# Substitutions in a minibinder against serine acetyltransferase

The target is bacterial serine acetyltransferase: MIRTKEDLRTYIAADRKAQPPAKSLIKRHFDDVTKMKTLLRKSEYHHNNPGVIHKLLYCFHWWRCKRIQRSYCSELWPNVFGKGLMIWHPERIIVNGAARVGDYCSLSSGVVIAHSNHENPVIGDYVELMIDSKVLGGVHVADHVRIGANALVLKDIDEADTTWAGQPAHKIGATGTVEHPIPTIAKMED

The starting binder is: SRTRVYQGAIDDEWIRVRVVERDDGSQDIYVKDDGDYQPALDARYTDDRIRAAYRNRDGNERVAIFVRRNGRMQLDKIRRYDGDLDDD

All structures and binding effects here are computed, and only experiments could confirm them.

## Y37S

Tyr37, in a binder loop, lies against the target's Asp143 and hydrogen-bonds to it. Y37S is predicted to impair binding, so the starting design remains the parent. Serine, probably too short to reach, makes no lasting target contact. The binder's Arg18 also loses its salt bridge to Asp143, although its Asp34 gains a hydrogen bond to the backbone of target Met1.

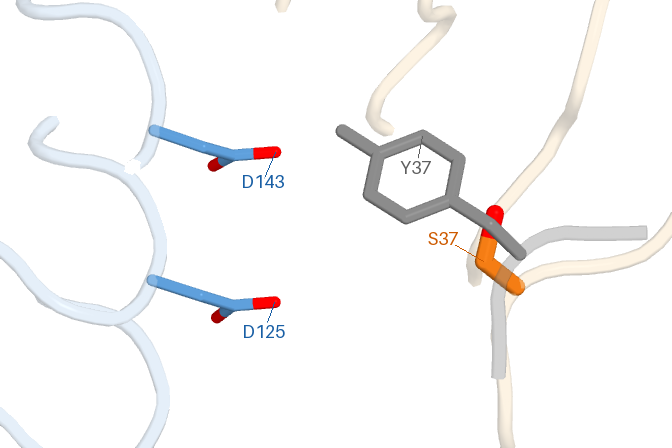
Y37S near target Asp125 and Asp143, with the old side chain gray, the new one orange and target residues blue. Throughout, dashed lines are the polar contacts of just the one model drawn; the discussion ignores those that don't recur across predictions.

## Q7L

On the binder's first strand, Gln7 touches target Val122 and His140 and hydrogen-bonds to the backbone of Val141. Leucine here is predicted to improve binding, and this mutant becomes the parent. Leu7 rests against target Val122 and Ile123, while its backbone hydrogen-bonds to His140. A nonpolar side chain plausibly suits these hydrophobic neighbors.

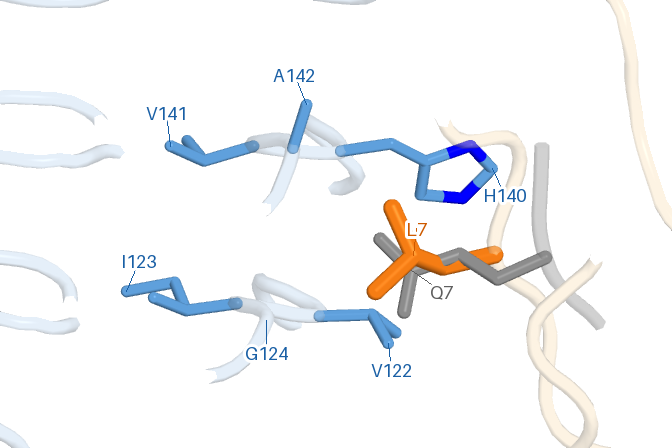
Q7L among target Val122, Ile123, His140 and Val141.

## R2K

Arg2, early in the same strand, forms a salt bridge with target Glu159. R2K leaves predicted binding about the same and is not kept. Lysine touches Glu159 without forming the bridge, which suggests that this ion pair contributes little.

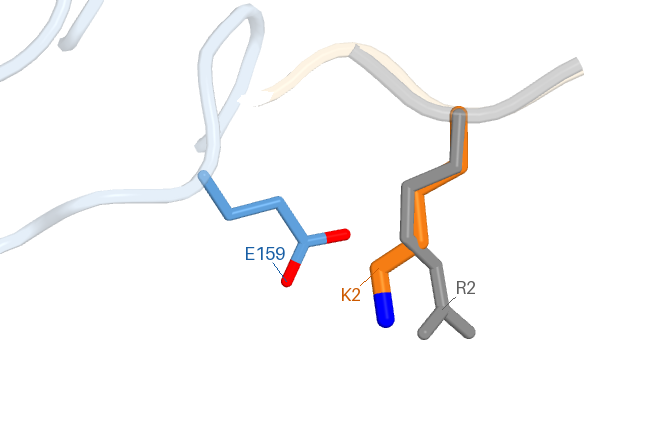
R2K beside target Glu159.

## V5F

The binder's Val5 sits against target Ala142 and Asp143 and pairs its first-strand backbone with that of Asp158. V5F is predicted to impair binding severely and is discarded. Phe5 keeps both side-chain neighbors and reaches target Ala160, but the backbone hydrogen bond disappears. Binder Thr3 also loses its backbone pairing and packing with Ala160, and Arg2 its salt bridge. The bulky ring seems to pry the strand away.

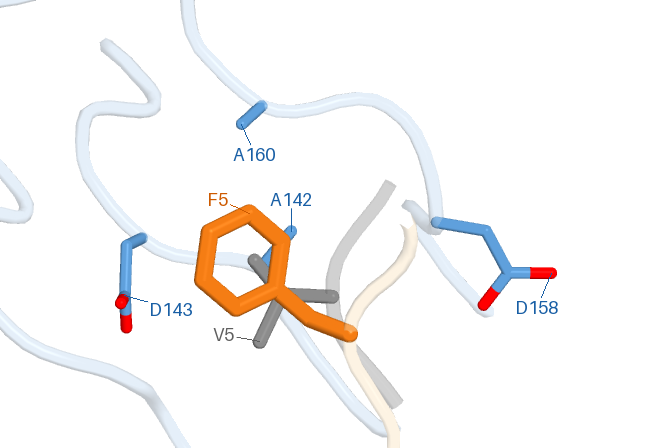
V5F with target Ala142, Asp143, Asp158 and Ala160.

## Y6R

Next along the strand, Tyr6 leans on target Asp158. Substituting arginine is predicted to impair binding, so tyrosine stays. Arg6 still touches Asp158 and even adds a salt bridge to it. Charged groups must shed water to pair, and the bridge may not repay the loss of the ring.

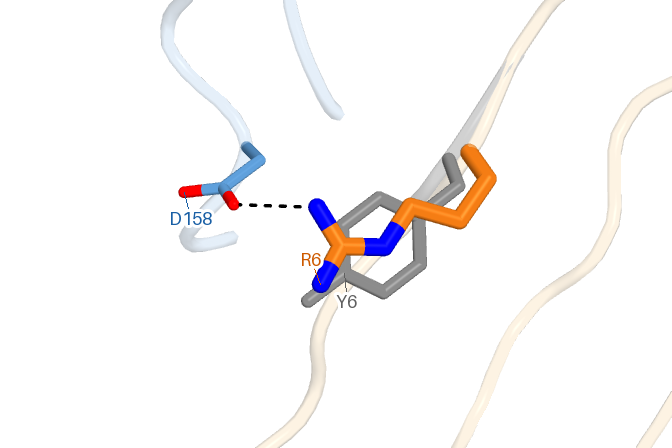
Y6R beside target Asp158.

## K32Y

From the binder's third strand, Lys32 forms salt bridges with target Asp103 and Asp125. K32Y is predicted to impair binding greatly, and the parent stands. Tyrosine only grazes the aspartates, and binder Arg57 loses a salt bridge to target Asp7. This acidic patch probably needs a positive partner.

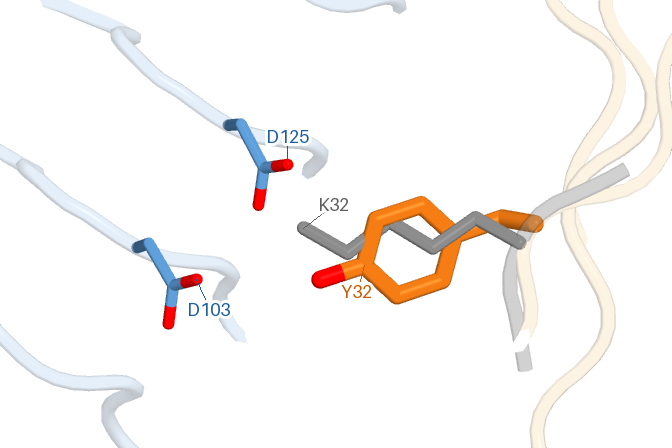
K32Y facing target Asp103 and Asp125.

## L7V

The parent's Leu7 contacts target Val122 and Ile123, with a backbone hydrogen bond to His140. Shortening it to valine is predicted to impair binding, so leucine is retained. Val7 keeps the hydrogen bond and the Val122 contact but touches His140 in place of Ile123. A short side chain that branches near the backbone may fill this site less well.

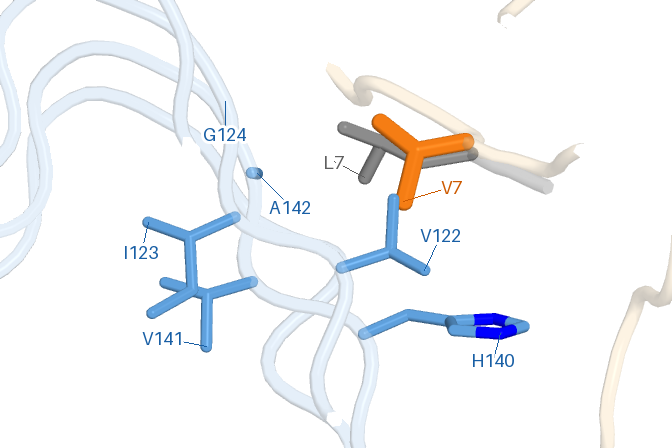
L7V among target Val122, Ile123 and His140.

## Y6N

This substitution replaces the binder's Tyr6, which rests on target Asp158, with a small amide. The mutant is predicted to impair binding sharply and is dropped. Asn6 has no persistent target contact, and a new salt bridge from binder Asp36 to target Lys83 does not compensate. Lost packing is the likely cause.

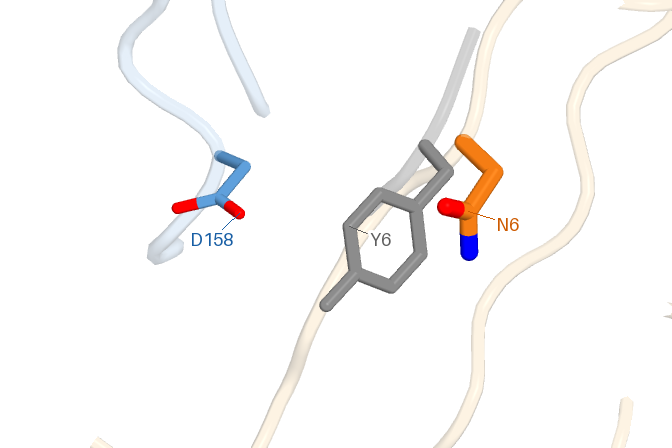
Y6N near target Asp158.

## Y6F

Y6F removes only the hydroxyl from the binder tyrosine beside target Asp158. Predicted binding is essentially unchanged, and the parent keeps Tyr6. Phenylalanine lies against Asp158 just as tyrosine does. Read alongside the arginine and asparagine mutants, this points to the aromatic ring as the useful part.

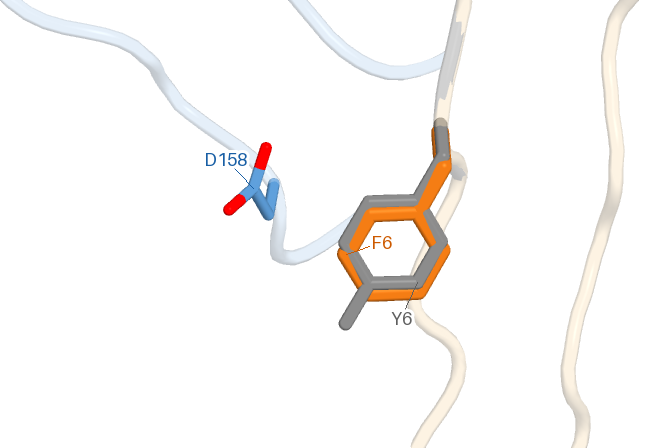
Y6F beside target Asp158.

## S1D

Ser1, at the binder's amino terminus, has no stable contact with the target. Aspartate makes little difference to predicted binding and is not adopted. It finds no partner either, so its charge presumably stays in solvent.

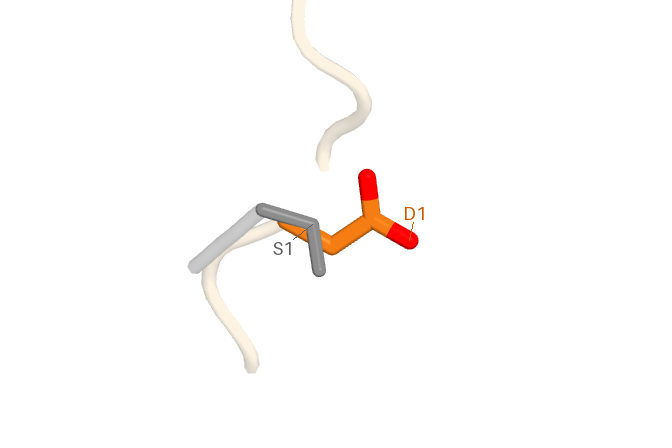
S1D, with no target residue near enough to draw.

## L7H

Histidine now replaces the binder's Leu7, the neighbor of target Val122, Ile123 and His140. The mutant is predicted to bind about as well as the parent, which stays in place. His7 touches Val122 and His140 and hydrogen-bonds to the backbone of target Val141. Elsewhere, binder Arg2 gains packing against target Glu159, while binder Tyr37 loses its packing against Asp143.

His7 thus has the same partners as the original glutamine yet matches leucine, so contacts alone do not explain the preferences here. Shape may matter as much as hydrophobicity.

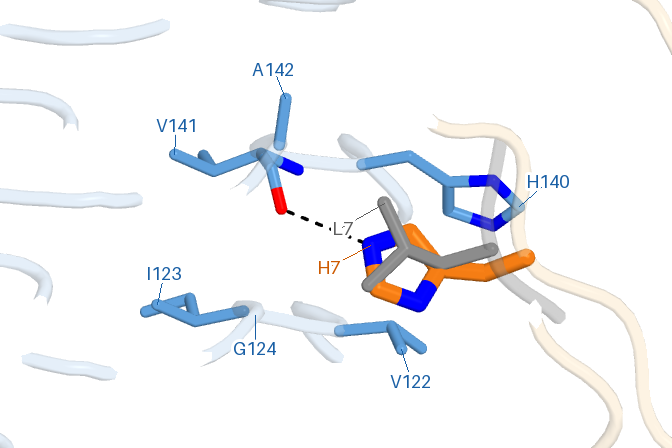
L7H among target Val122, Ile123, His140 and Val141.

## R16Y

Arg16, on the binder's second strand, makes a salt bridge with target Asp125. R16Y is predicted to impair binding and is set aside. Tyr16 lies against target Gly124 and hydrogen-bonds to the backbone of Ile123, while binder Trp14 loses contact with target Val101 and Gly102. The cost may come from removing a charge beside the acidic patch, from disturbing Trp14, or from both.

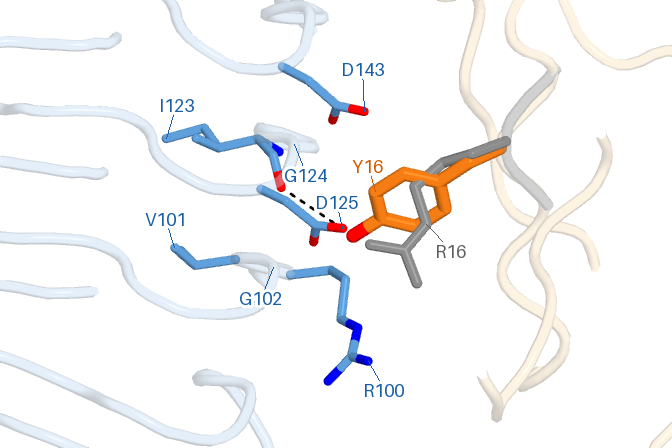
R16Y with target Val101, Gly102, Ile123, Gly124 and Asp125.

## A9V

Ala9, on the binder's first strand, makes no lasting contact with the target. Valine is predicted to improve binding, and A9V joins Q7L in the parent. The larger side chain reaches target Val122, probably burying nonpolar surface that alanine leaves uncovered.

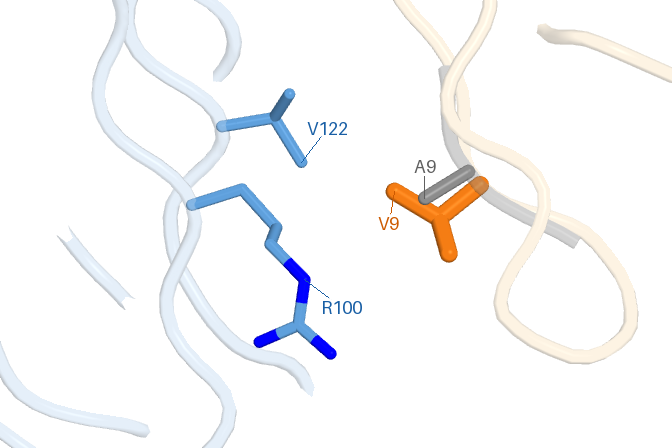
A9V near target Arg100 and Val122.

## R57M

The binder's loop residue Arg57 forms a salt bridge with target Asp7 but also presses against the like-charged target Arg3. With methionine, predicted binding holds level, and the parent is unchanged. Met57 has no steady partner, and binder Asp34 loses its hydrogen bond to the backbone of target Met1. Relief from repulsion may offset the lost attractions.

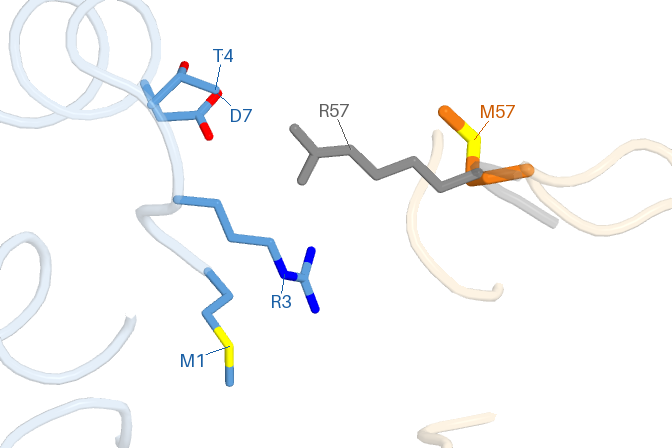
R57M near target Met1, Arg3, Thr4 and Asp7.

## R57N

Asparagine is a smaller, polar replacement for the same binder arginine beside target Arg3 and Asp7. It too has no clear effect on predicted binding, so Arg57 remains. The same contacts vanish as with methionine. Agreement between such different side chains suggests that this position gives little net benefit.

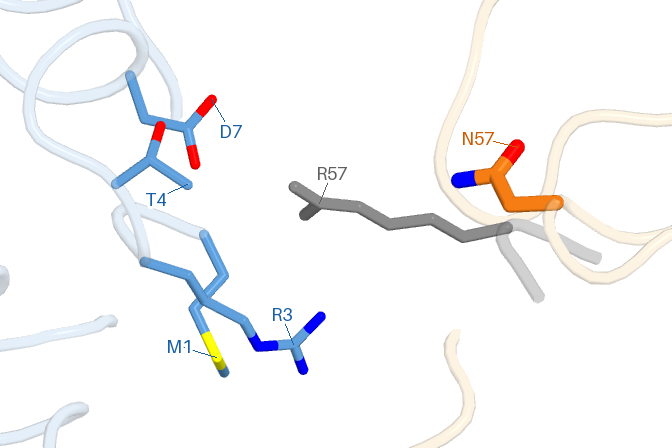
R57N near target Met1, Arg3, Thr4 and Asp7.

## W14F

On the binder's second strand, Trp14 covers target Arg100, Val101, Gly102 and Val122. W14F is predicted to improve binding and is carried into the parent. Phe14 keeps these neighbors except Val101. The backbone of binder Asp12 gains a hydrogen bond to target Arg100, and binder Arg72 settles against target Asp156. The smaller ring may let the surrounding surfaces fit more closely.

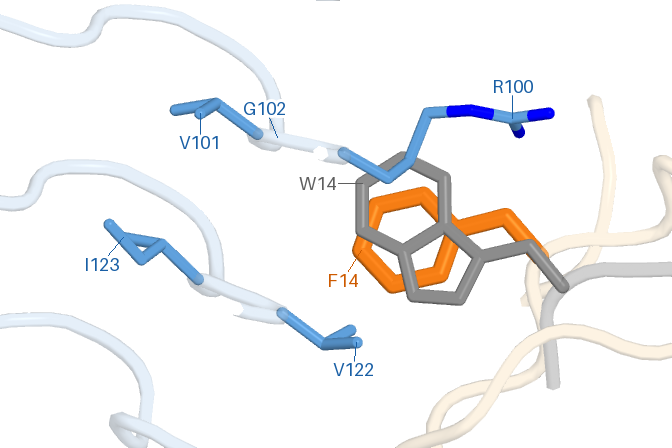
W14F against target Arg100, Val101, Gly102 and Val122.

## R2Y

In this parent, Arg2 both touches target Glu159 and forms a salt bridge with it. R2Y is predicted to leave binding much as it is, and is not kept. Tyr2 only brushes Glu159, and binder Phe14 loses contact with target Gly102. As with R2K, the bridge appears dispensable.

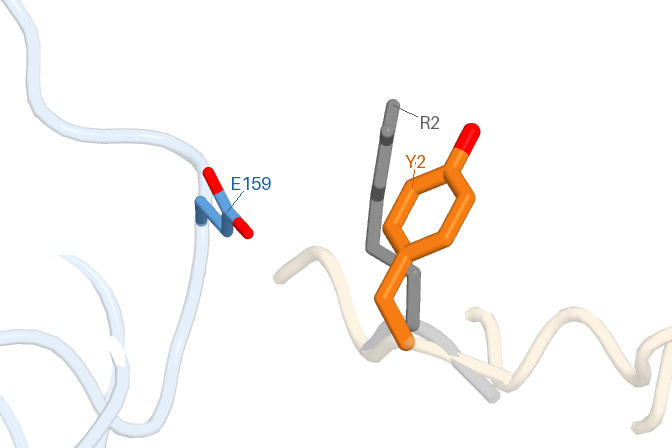
R2Y beside target Glu159.

## The final design

The best design combines Q7L, A9V and W14F. It is predicted to bind far better than the start, and its interface is modelled with confidence.

Its sequence is: SRTRVYLGVIDDEFIRVRVVERDDGSQDIYVKDDGDYQPALDARYTDDRIRAAYRNRDGNERVAIFVRRNGRMQLDKIRRYDGDLDDD

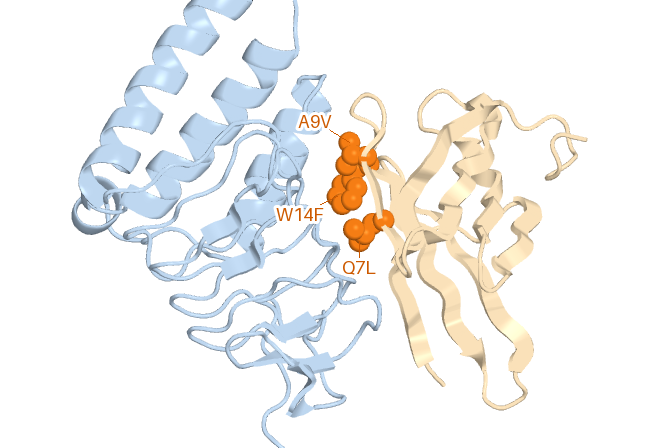
The final complex, with the target pale blue, the binder pale orange and the side chains changed by Q7L, A9V and W14F as orange spheres.

## What this target wants from a binder

The predictions favor a first strand whose Thr3 and Val5 pair, backbone to backbone, with target Ala160 and Asp158. Binder position 5 does better with compact valine than with a bulky ring. Position 6 favors an aromatic ring, with or without a hydroxyl, over arginine or asparagine.

Around target Val122, the predictions favor well-fitted packing from the binder: leucine or histidine at 7 over valine or glutamine, valine at 9 over alanine, and phenylalanine at 14 over tryptophan.

Facing target Asp103, Asp125 and Asp143, they favor the binder's positive Lys32 and Arg16 and its long, hydrogen-bonding Tyr37. Binder positions 1, 2 and 57 tolerate the substitutions tried. The changes most worth avoiding, by predicted cost, are crowding position 5, shrinking position 6 to a small polar residue and trading the charge at position 32 for a neutral ring.